The binder covered a patch of 5-hydroxyisourate hydrolase where β-strands, bearing both nonpolar side chains and histidines, meet neighbouring loops and the C-terminal tail.

Target sequence: MAATHPGGGMSTLSTHVLDTASGRPASGVPLRLFAGDSLHFDGVTNQDGRCPELAALTLPPGRYRLEFEVAGYWRTAGVALTDPPFLEQVPIAFGIANDGHYHVPLLLSPYGYSTYRGS

The starting design was an 81-residue minibinder: PRAELRILSVRLSERGGIYTLTQRGVVRVTSADGLITVIVPMPSTVRSRRPISDARVRREYREFLERGQAIIDFIIETLRQ

Backbone model:
Amino acid sequence: MAATHPGGGMSTLSTHVLDTASGRPASGVPLRLFAGDSLHFDGVTNQDGRCPELAALTLPPGRYRLEFEVAGYWRTAGVALTDPPFLEQVPIAFGIANDGHYHVPLLLSPYGYSTYRGS
Amino acid sequence: PRAELRILSVRLSERGGIYTLTQRGVVRVTSADGLITVIVPMPSTVRSRRPISDARVRREYREFLERGQAIIDFIIETLRQ
């Protein structure tokens, strides 16, 4: 595929998820990376709340979206949720314009979240 | 009268950011990249005016402070290079 550059992008990506209700890393949170409708990555956070496999990607400049599936995490942690839960999925849309590393952390509660660009 | 229930945790990162935890369960971080605000749930025992001499109240208060500190540490780590 001459037009495909899976290893030709110029940026890397990482994430880190903290459960702010417990103060501990959020282990076992499924996540997916999209560019438009195209799925680029599908994985799950480890015991440290990280997904090291995500950092192995090389991403060209573009518009991206991380999707975290959070309701299952809370249920496994024993947190009672409404039906439907207030947060089922947390999407983070972001852009990569320049070469470098992009860190997209998630501070997660059952009824709220925060994100920002890390490094 | 207000000091015993106030929670102040202030940290300065290597990038000069200021990180605070308030008694209302708000973590605020001011850095060159902007302001980050995170809500830490307050235990019901901390929100009530129950005596601080109660061992359960003291333990829940300590755990609340520890969660706030963990959030501050997380933000500091994620803003480093």

All structures and effects on binding were computed with a model, not measured. Each trial was compared with the template, the best design up to that point. The first template was the starting design, whose position on the target was uncertain. Residues below belong to the binder unless marked as the target's.

## Trial 1: R67N and I71N

R67N and I71N together reduced predicted binding. Both put asparagine, a poor helix former, into the binder's helix. Neither design could be placed reliably on the target, so contacts offered no explanation.

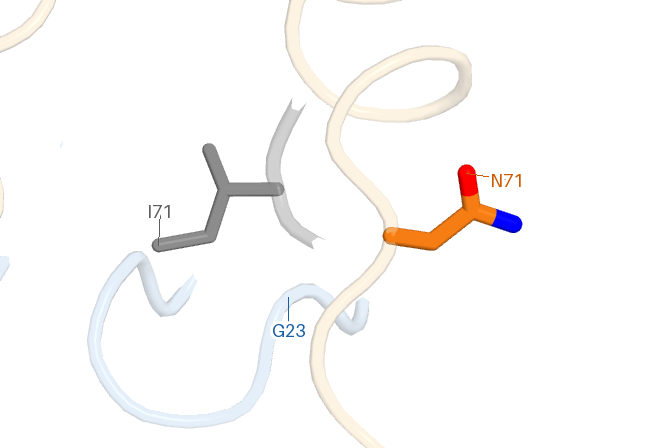
I71N near target G23, with the old binder laid onto the new pose; in close-ups the old side chain is gray, the new one orange and target residues blue. These views use one predicted model apiece and draw its polar contacts as dashes; the description keeps to bonds found in a majority of the models.

## Trial 2: I71P and Q81V

With I71P and Q81V, predicted affinity fell. Proline lacks the backbone NH that a helix uses for hydrogen bonding, so P71 may have been more disruptive than valine at the chain's end. The binder's placement remained uncertain.

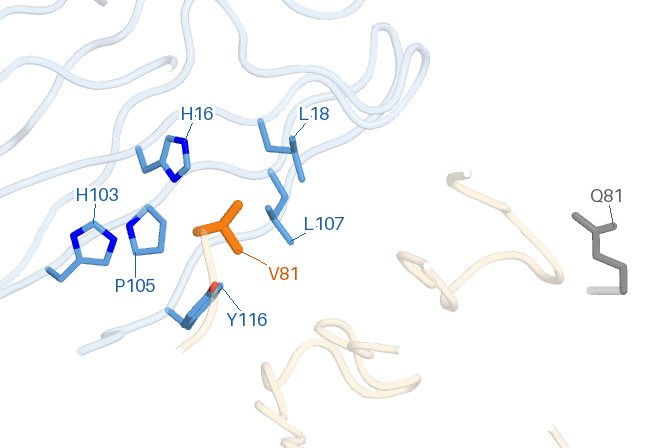
Q81V with target H16, L18, H103, P105, L107 and Y116, the old binder laid onto the new pose.

## Trial 3: I39V and R80E

I39V and R80E were predicted to boost binding, and both entered the template. The binder now took up a defined position. V39, in the third strand, made no lasting contact, and E80, in the terminal loop, only grazed target S119. These contacts did not explain the gain, and neither substitution was tested alone.

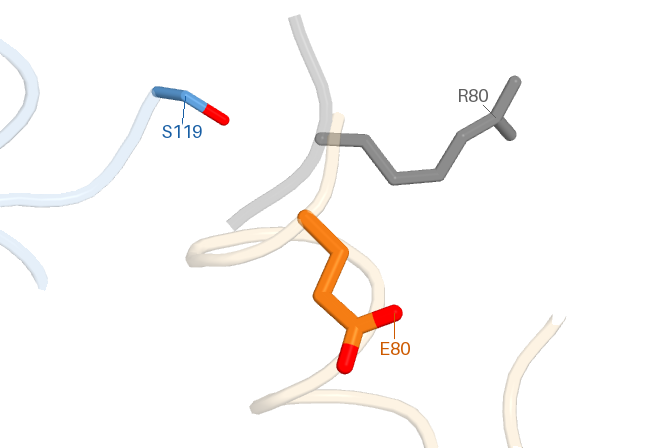
R80E beside target S119.

## Trial 4: I36A, I75W and E77R

Combining I36A, I75W and E77R sharply reduced predicted binding. In the template, loop residue I36 rested against target Y116, while on the helix I75 met target L107 and E77 formed a salt bridge with target R50. The variant could not be placed reliably. Alanine removed nonpolar surface, tryptophan added bulk, and arginine reversed a complementary charge; any of these could have been responsible.

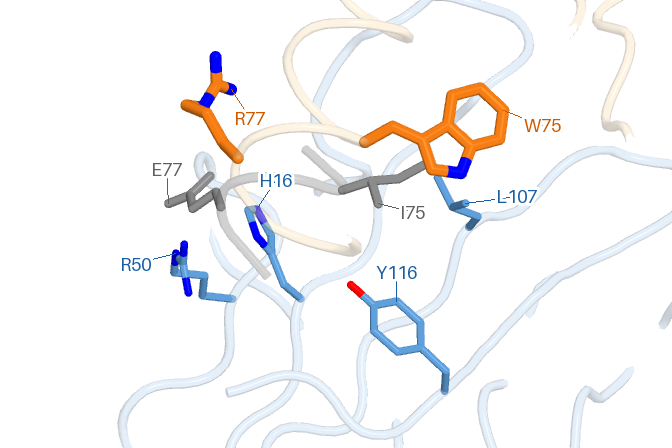
I75W and E77R with target H16, R50, L107 and Y116.

## Trial 5: I36L, R67P and E77Q

Predicted affinity fell steeply with I36L, R67P and E77Q. R67 had lain against target A21 and S22, I36 against target Y116, and E77 had paired with target R50. No dependable binding mode remained. Proline may have distorted the helix, although glutamine also removed the charge needed for the salt bridge and leucine changed the shape at position 36.

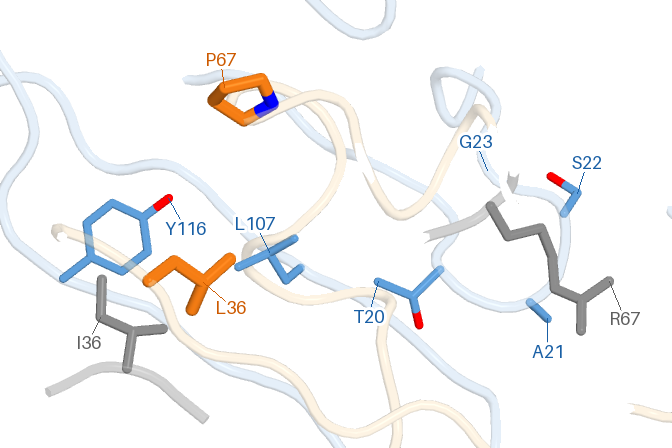
R67P and I36L laid onto the template's pose, with target T20 to G23, L107 and Y116.

## Trial 6: V39E, R67V and F74K

V39E, R67V and F74K were expected to hurt binding greatly. On the template's helix, F74 nestled among target H16, V17, L18, P105 and L107, a largely nonpolar site where a lysine charge would probably be costly to bury. The variant's position was unresolved. Replacing R67 beside target A21 and S22, or adding charge at the noncontacting V39, may also have contributed.

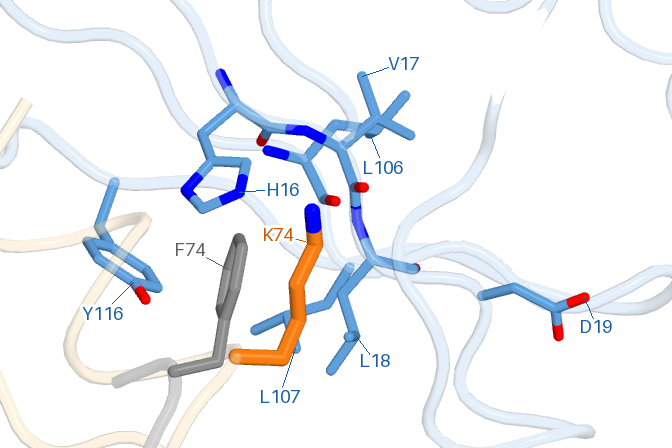
F74K laid onto the template's pose, with target H16 to D19, L106, L107 and Y116.

## Trial 7: P41I and A70W

The pair P41I and A70W was predicted to diminish binding severely. P41, in the third strand, had no steady partner, but helix residue A70 sat against target G23. Alanine facing glycine lets two backbones approach closely, so tryptophan may have lacked room. That would fit the variant's loss of a defined placement, though P41I could not be excluded.

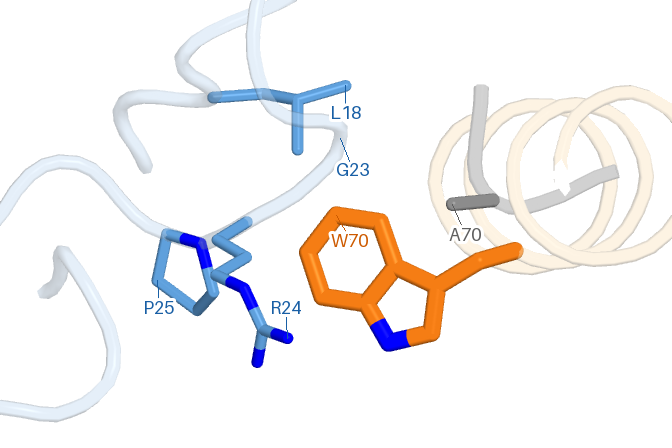
A70W with target L18, G23, R24 and P25.

## Trial 8: P41F and F74A

Predicted binding was reduced by P41F and F74A. Position 41 stayed out of the interface. Of the phenylalanine's partners, A74 kept only target L18, and T78 lost its contact with target P105. A methyl group apparently could not fill the space that the ring had occupied.

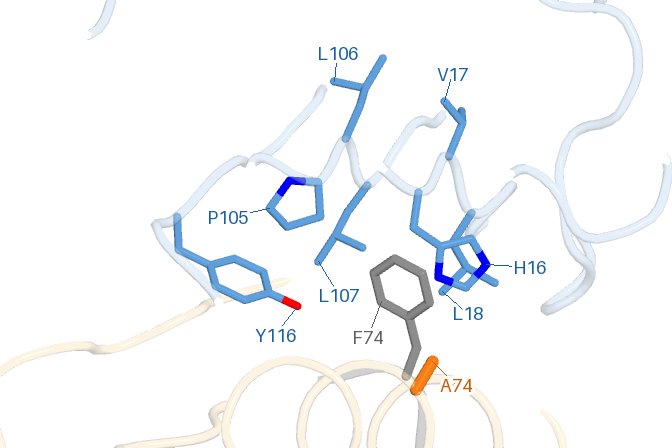
F74A with target H16 to L18, P105 to L107 and Y116.

## Trial 9: V38M, R67P and E77Q

V38M, R67P and E77Q brought a large fall in predicted affinity. V38, in the third strand, had only brushed target L107 and S114, whereas R67 had met target A21 and S22, and E77 had paired with target R50. As in trial 5, the binder's placement became uncertain, which cast suspicion on the shared R67P and E77Q without separating them.

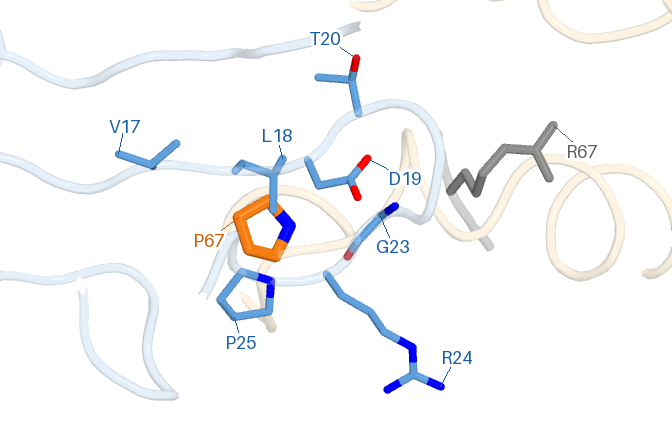
R67P laid onto the template's pose, with target V17 to T20 and G23 to P25.

## Trial 10: R11E, E66R and T78N

With R11E, E66R and T78N, predicted affinity rose sharply, and all three joined the template. Position 11, in the first strand, had no steady contact before or after. On the helix, R66 gained a hydrogen bond to the backbone of target S22, though it approached the like charge of target R24.

N78 exchanged threonine's hydrogen bond to target Y116 for bonds to target H16 and H103, while keeping contact with target P105 and a backbone bond to target S119. An amide can both donate and accept hydrogen bonds, which plausibly suited the histidines. Elsewhere, the I75 backbone gained a bond to target Y116, and Q81 settled against target S119.

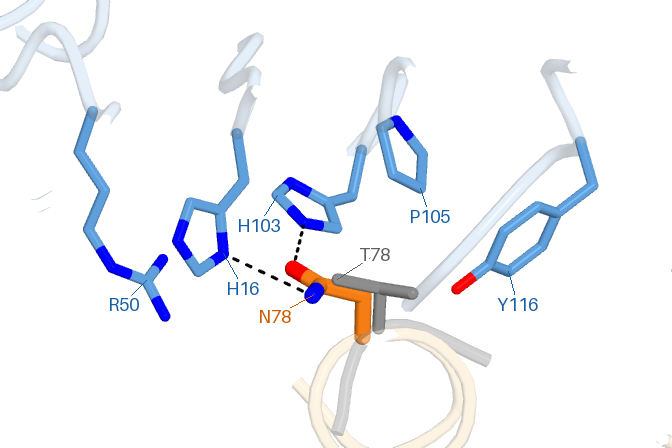
T78N with target H16, R50, H103, P105 and Y116.

## Trial 11: P1N, L5F and G25A

P1N, L5F and G25A left predicted binding essentially unchanged and were not kept. These positions, at the N-terminus and in the first two strands, lay outside the interface in both designs. R67 gained hydrogen bonds to the backbone of target T20 and A21, without evident benefit.

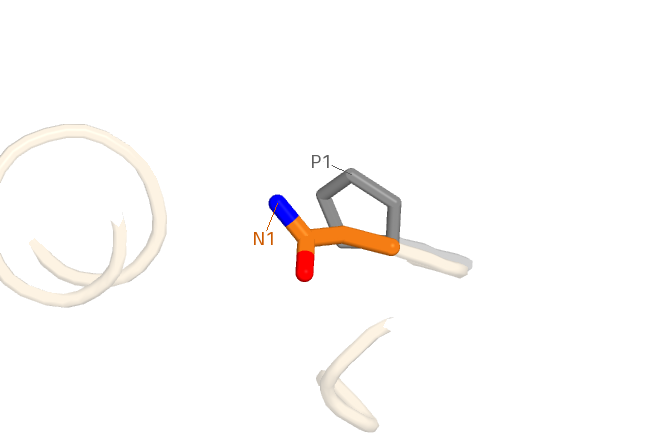
P1N, with no target residue close enough to draw.

## Trial 12: F74L and E80Q

F74L and E80Q were predicted to diminish binding greatly. Q80 skimmed target S119 just as E80 had, but L74 retained only target L18 from the ring's site. Packing was also lost between V40 and target L107, I71 and target L18, and I75 and target Y116. Hydrophobicity alone seemed insufficient at position 74; the broad, flat ring may have helped seat its neighbours.

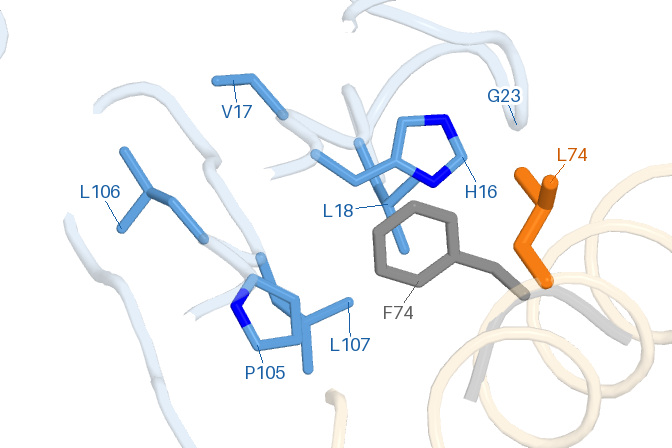
F74L with target H16 to L18, G23 and P105 to L107.

## Trial 13: R67K, E77D and L79K

After R67K, E77D and L79K, predicted binding was much reduced. R67 had touched target S22, E77 had paired with target R50, and L79 had leaned on target Y116 while bonding through its backbone to target S119. The variant had no reliable placement. Two substitutions preserved charge but shortened reach, and the third put a charge at a nonpolar contact; their effects could not be separated.

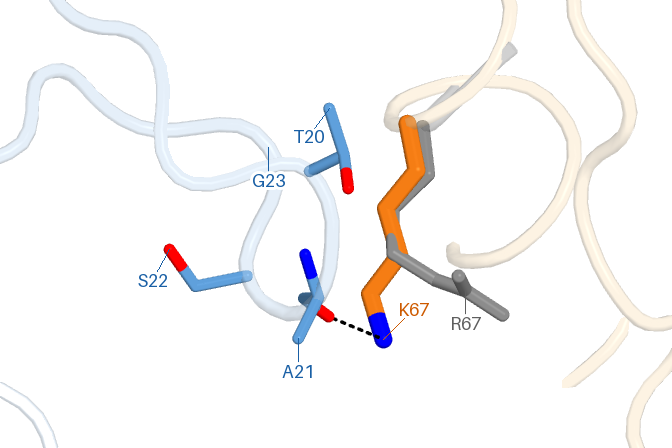
R67K with target T20, A21, S22 and G23.

## Trial 14: P43H, F74L and N78T

Predicted affinity dropped steeply with P43H, F74L and N78T. Position 43, in the third strand, stayed clear of the target. L74 again reached only target L18, while V40 lost target L107 and I75 lost target Y116. T78 hydrogen-bonded to target Y116 instead of the histidines. Because F74L had already accompanied a large loss, the cost of N78T remained unclear.

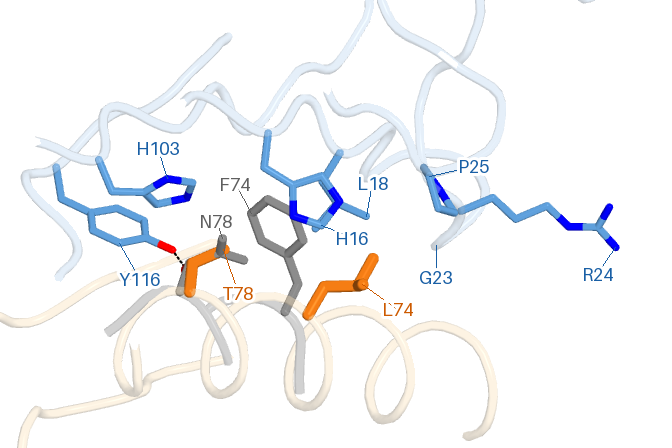
N78T and F74L with target H16, L18, G23 to P25, H103 and Y116.

## Trial 15: L5F and R49S

L5F and R49S were expected neither to help nor to hurt appreciably, and the template stood. Neither strand position 5 nor loop position 49 engaged the target before or after. An added hydrogen bond from R67 to the backbone of target A21 again brought no clear gain.

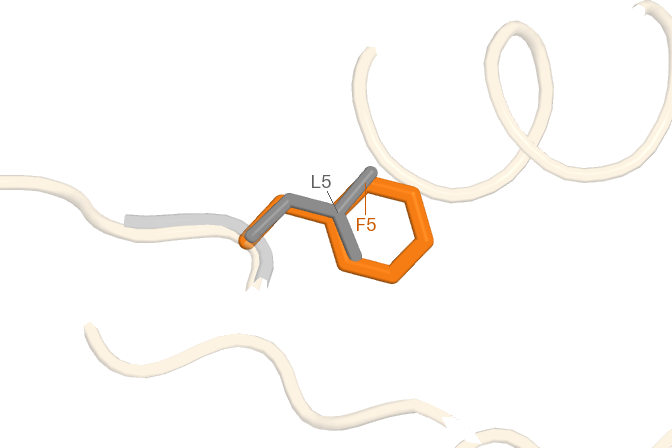
L5F, with no target residue near enough to show.

## Trial 16: P43W, R67H and I75Q

P43W, R67H and I75Q greatly reduced predicted binding. W43 made glancing contact with target S109, and H67 stayed against target S22. Q75 kept target L107 but lost both its packing and its backbone bond with target Y116, while R66 lost its contacts with target S22 and R24. Polar glutamine on a nonpolar surface was a plausible cause, though it was not isolated.

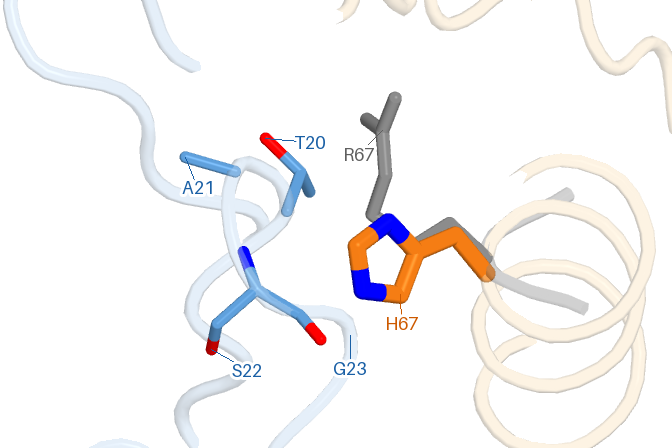
R67H with target T20, A21, S22 and G23.

## Trial 17: L12E and R66E

Predicted binding held about level with L12E and R66E, so neither was adopted. Position 12, in the first strand, remained outside the interface. E66 gave up both the hydrogen bond to target S22 and the like-charge approach to target R24, changes that may have cancelled, and R67 gained contact with target A21. This reversal suggested that trial 10 owed more to T78N than to E66R.

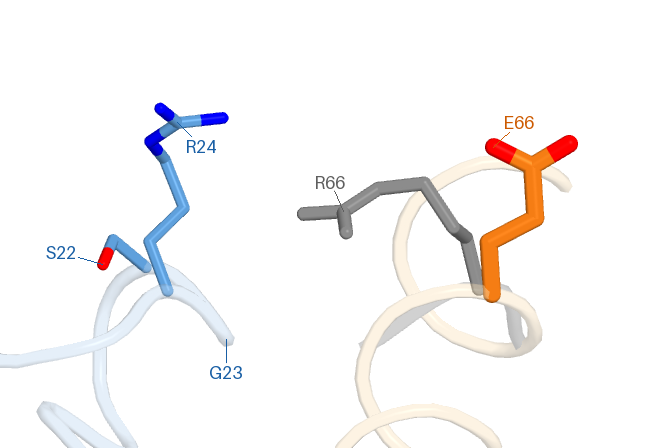
R66E with target S22, G23 and R24.

## The final design

The best design came from trial 10. It carried R11E, I39V, E66R, T78N and R80E, with a confidently modelled interface and predicted binding far better than at the start.

Final sequence: PRAELRILSVELSERGGIYTLTQRGVVRVTSADGLITVVVPMPSTVRSRRPISDARVRREYREFLRRGQAIIDFIIENLEQ

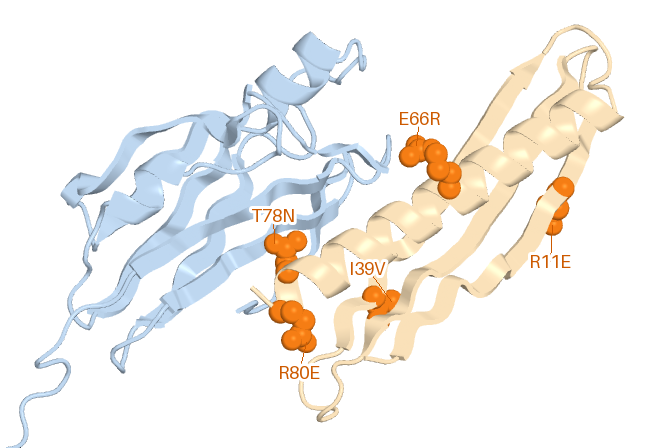
The final complex, with the target pale blue, the binder pale orange and side chains that differ from the start as orange spheres.

The predictions favored a helix centred on F74, whose ring covered target H16, V17, L18, P105 and L107. Around it they favored a small A70 against target G23, and nonpolar I71, I75 and L79 against target L18, L107 and Y116, supported by I36, V38 and V40. The preferred polar partners were E77 for target R50 and N78 for target H16 and H103. Since substitutions came in groups, these preferences were inferences.

Positions 1, 5, 12, 25, 49 and 66 tolerated the alternatives tried on this design. The predictions argued against proline in the helix, bulk at 70, smaller or charged residues at 74, polar residues at 75 and 79, and any loss of charge or reach at 77.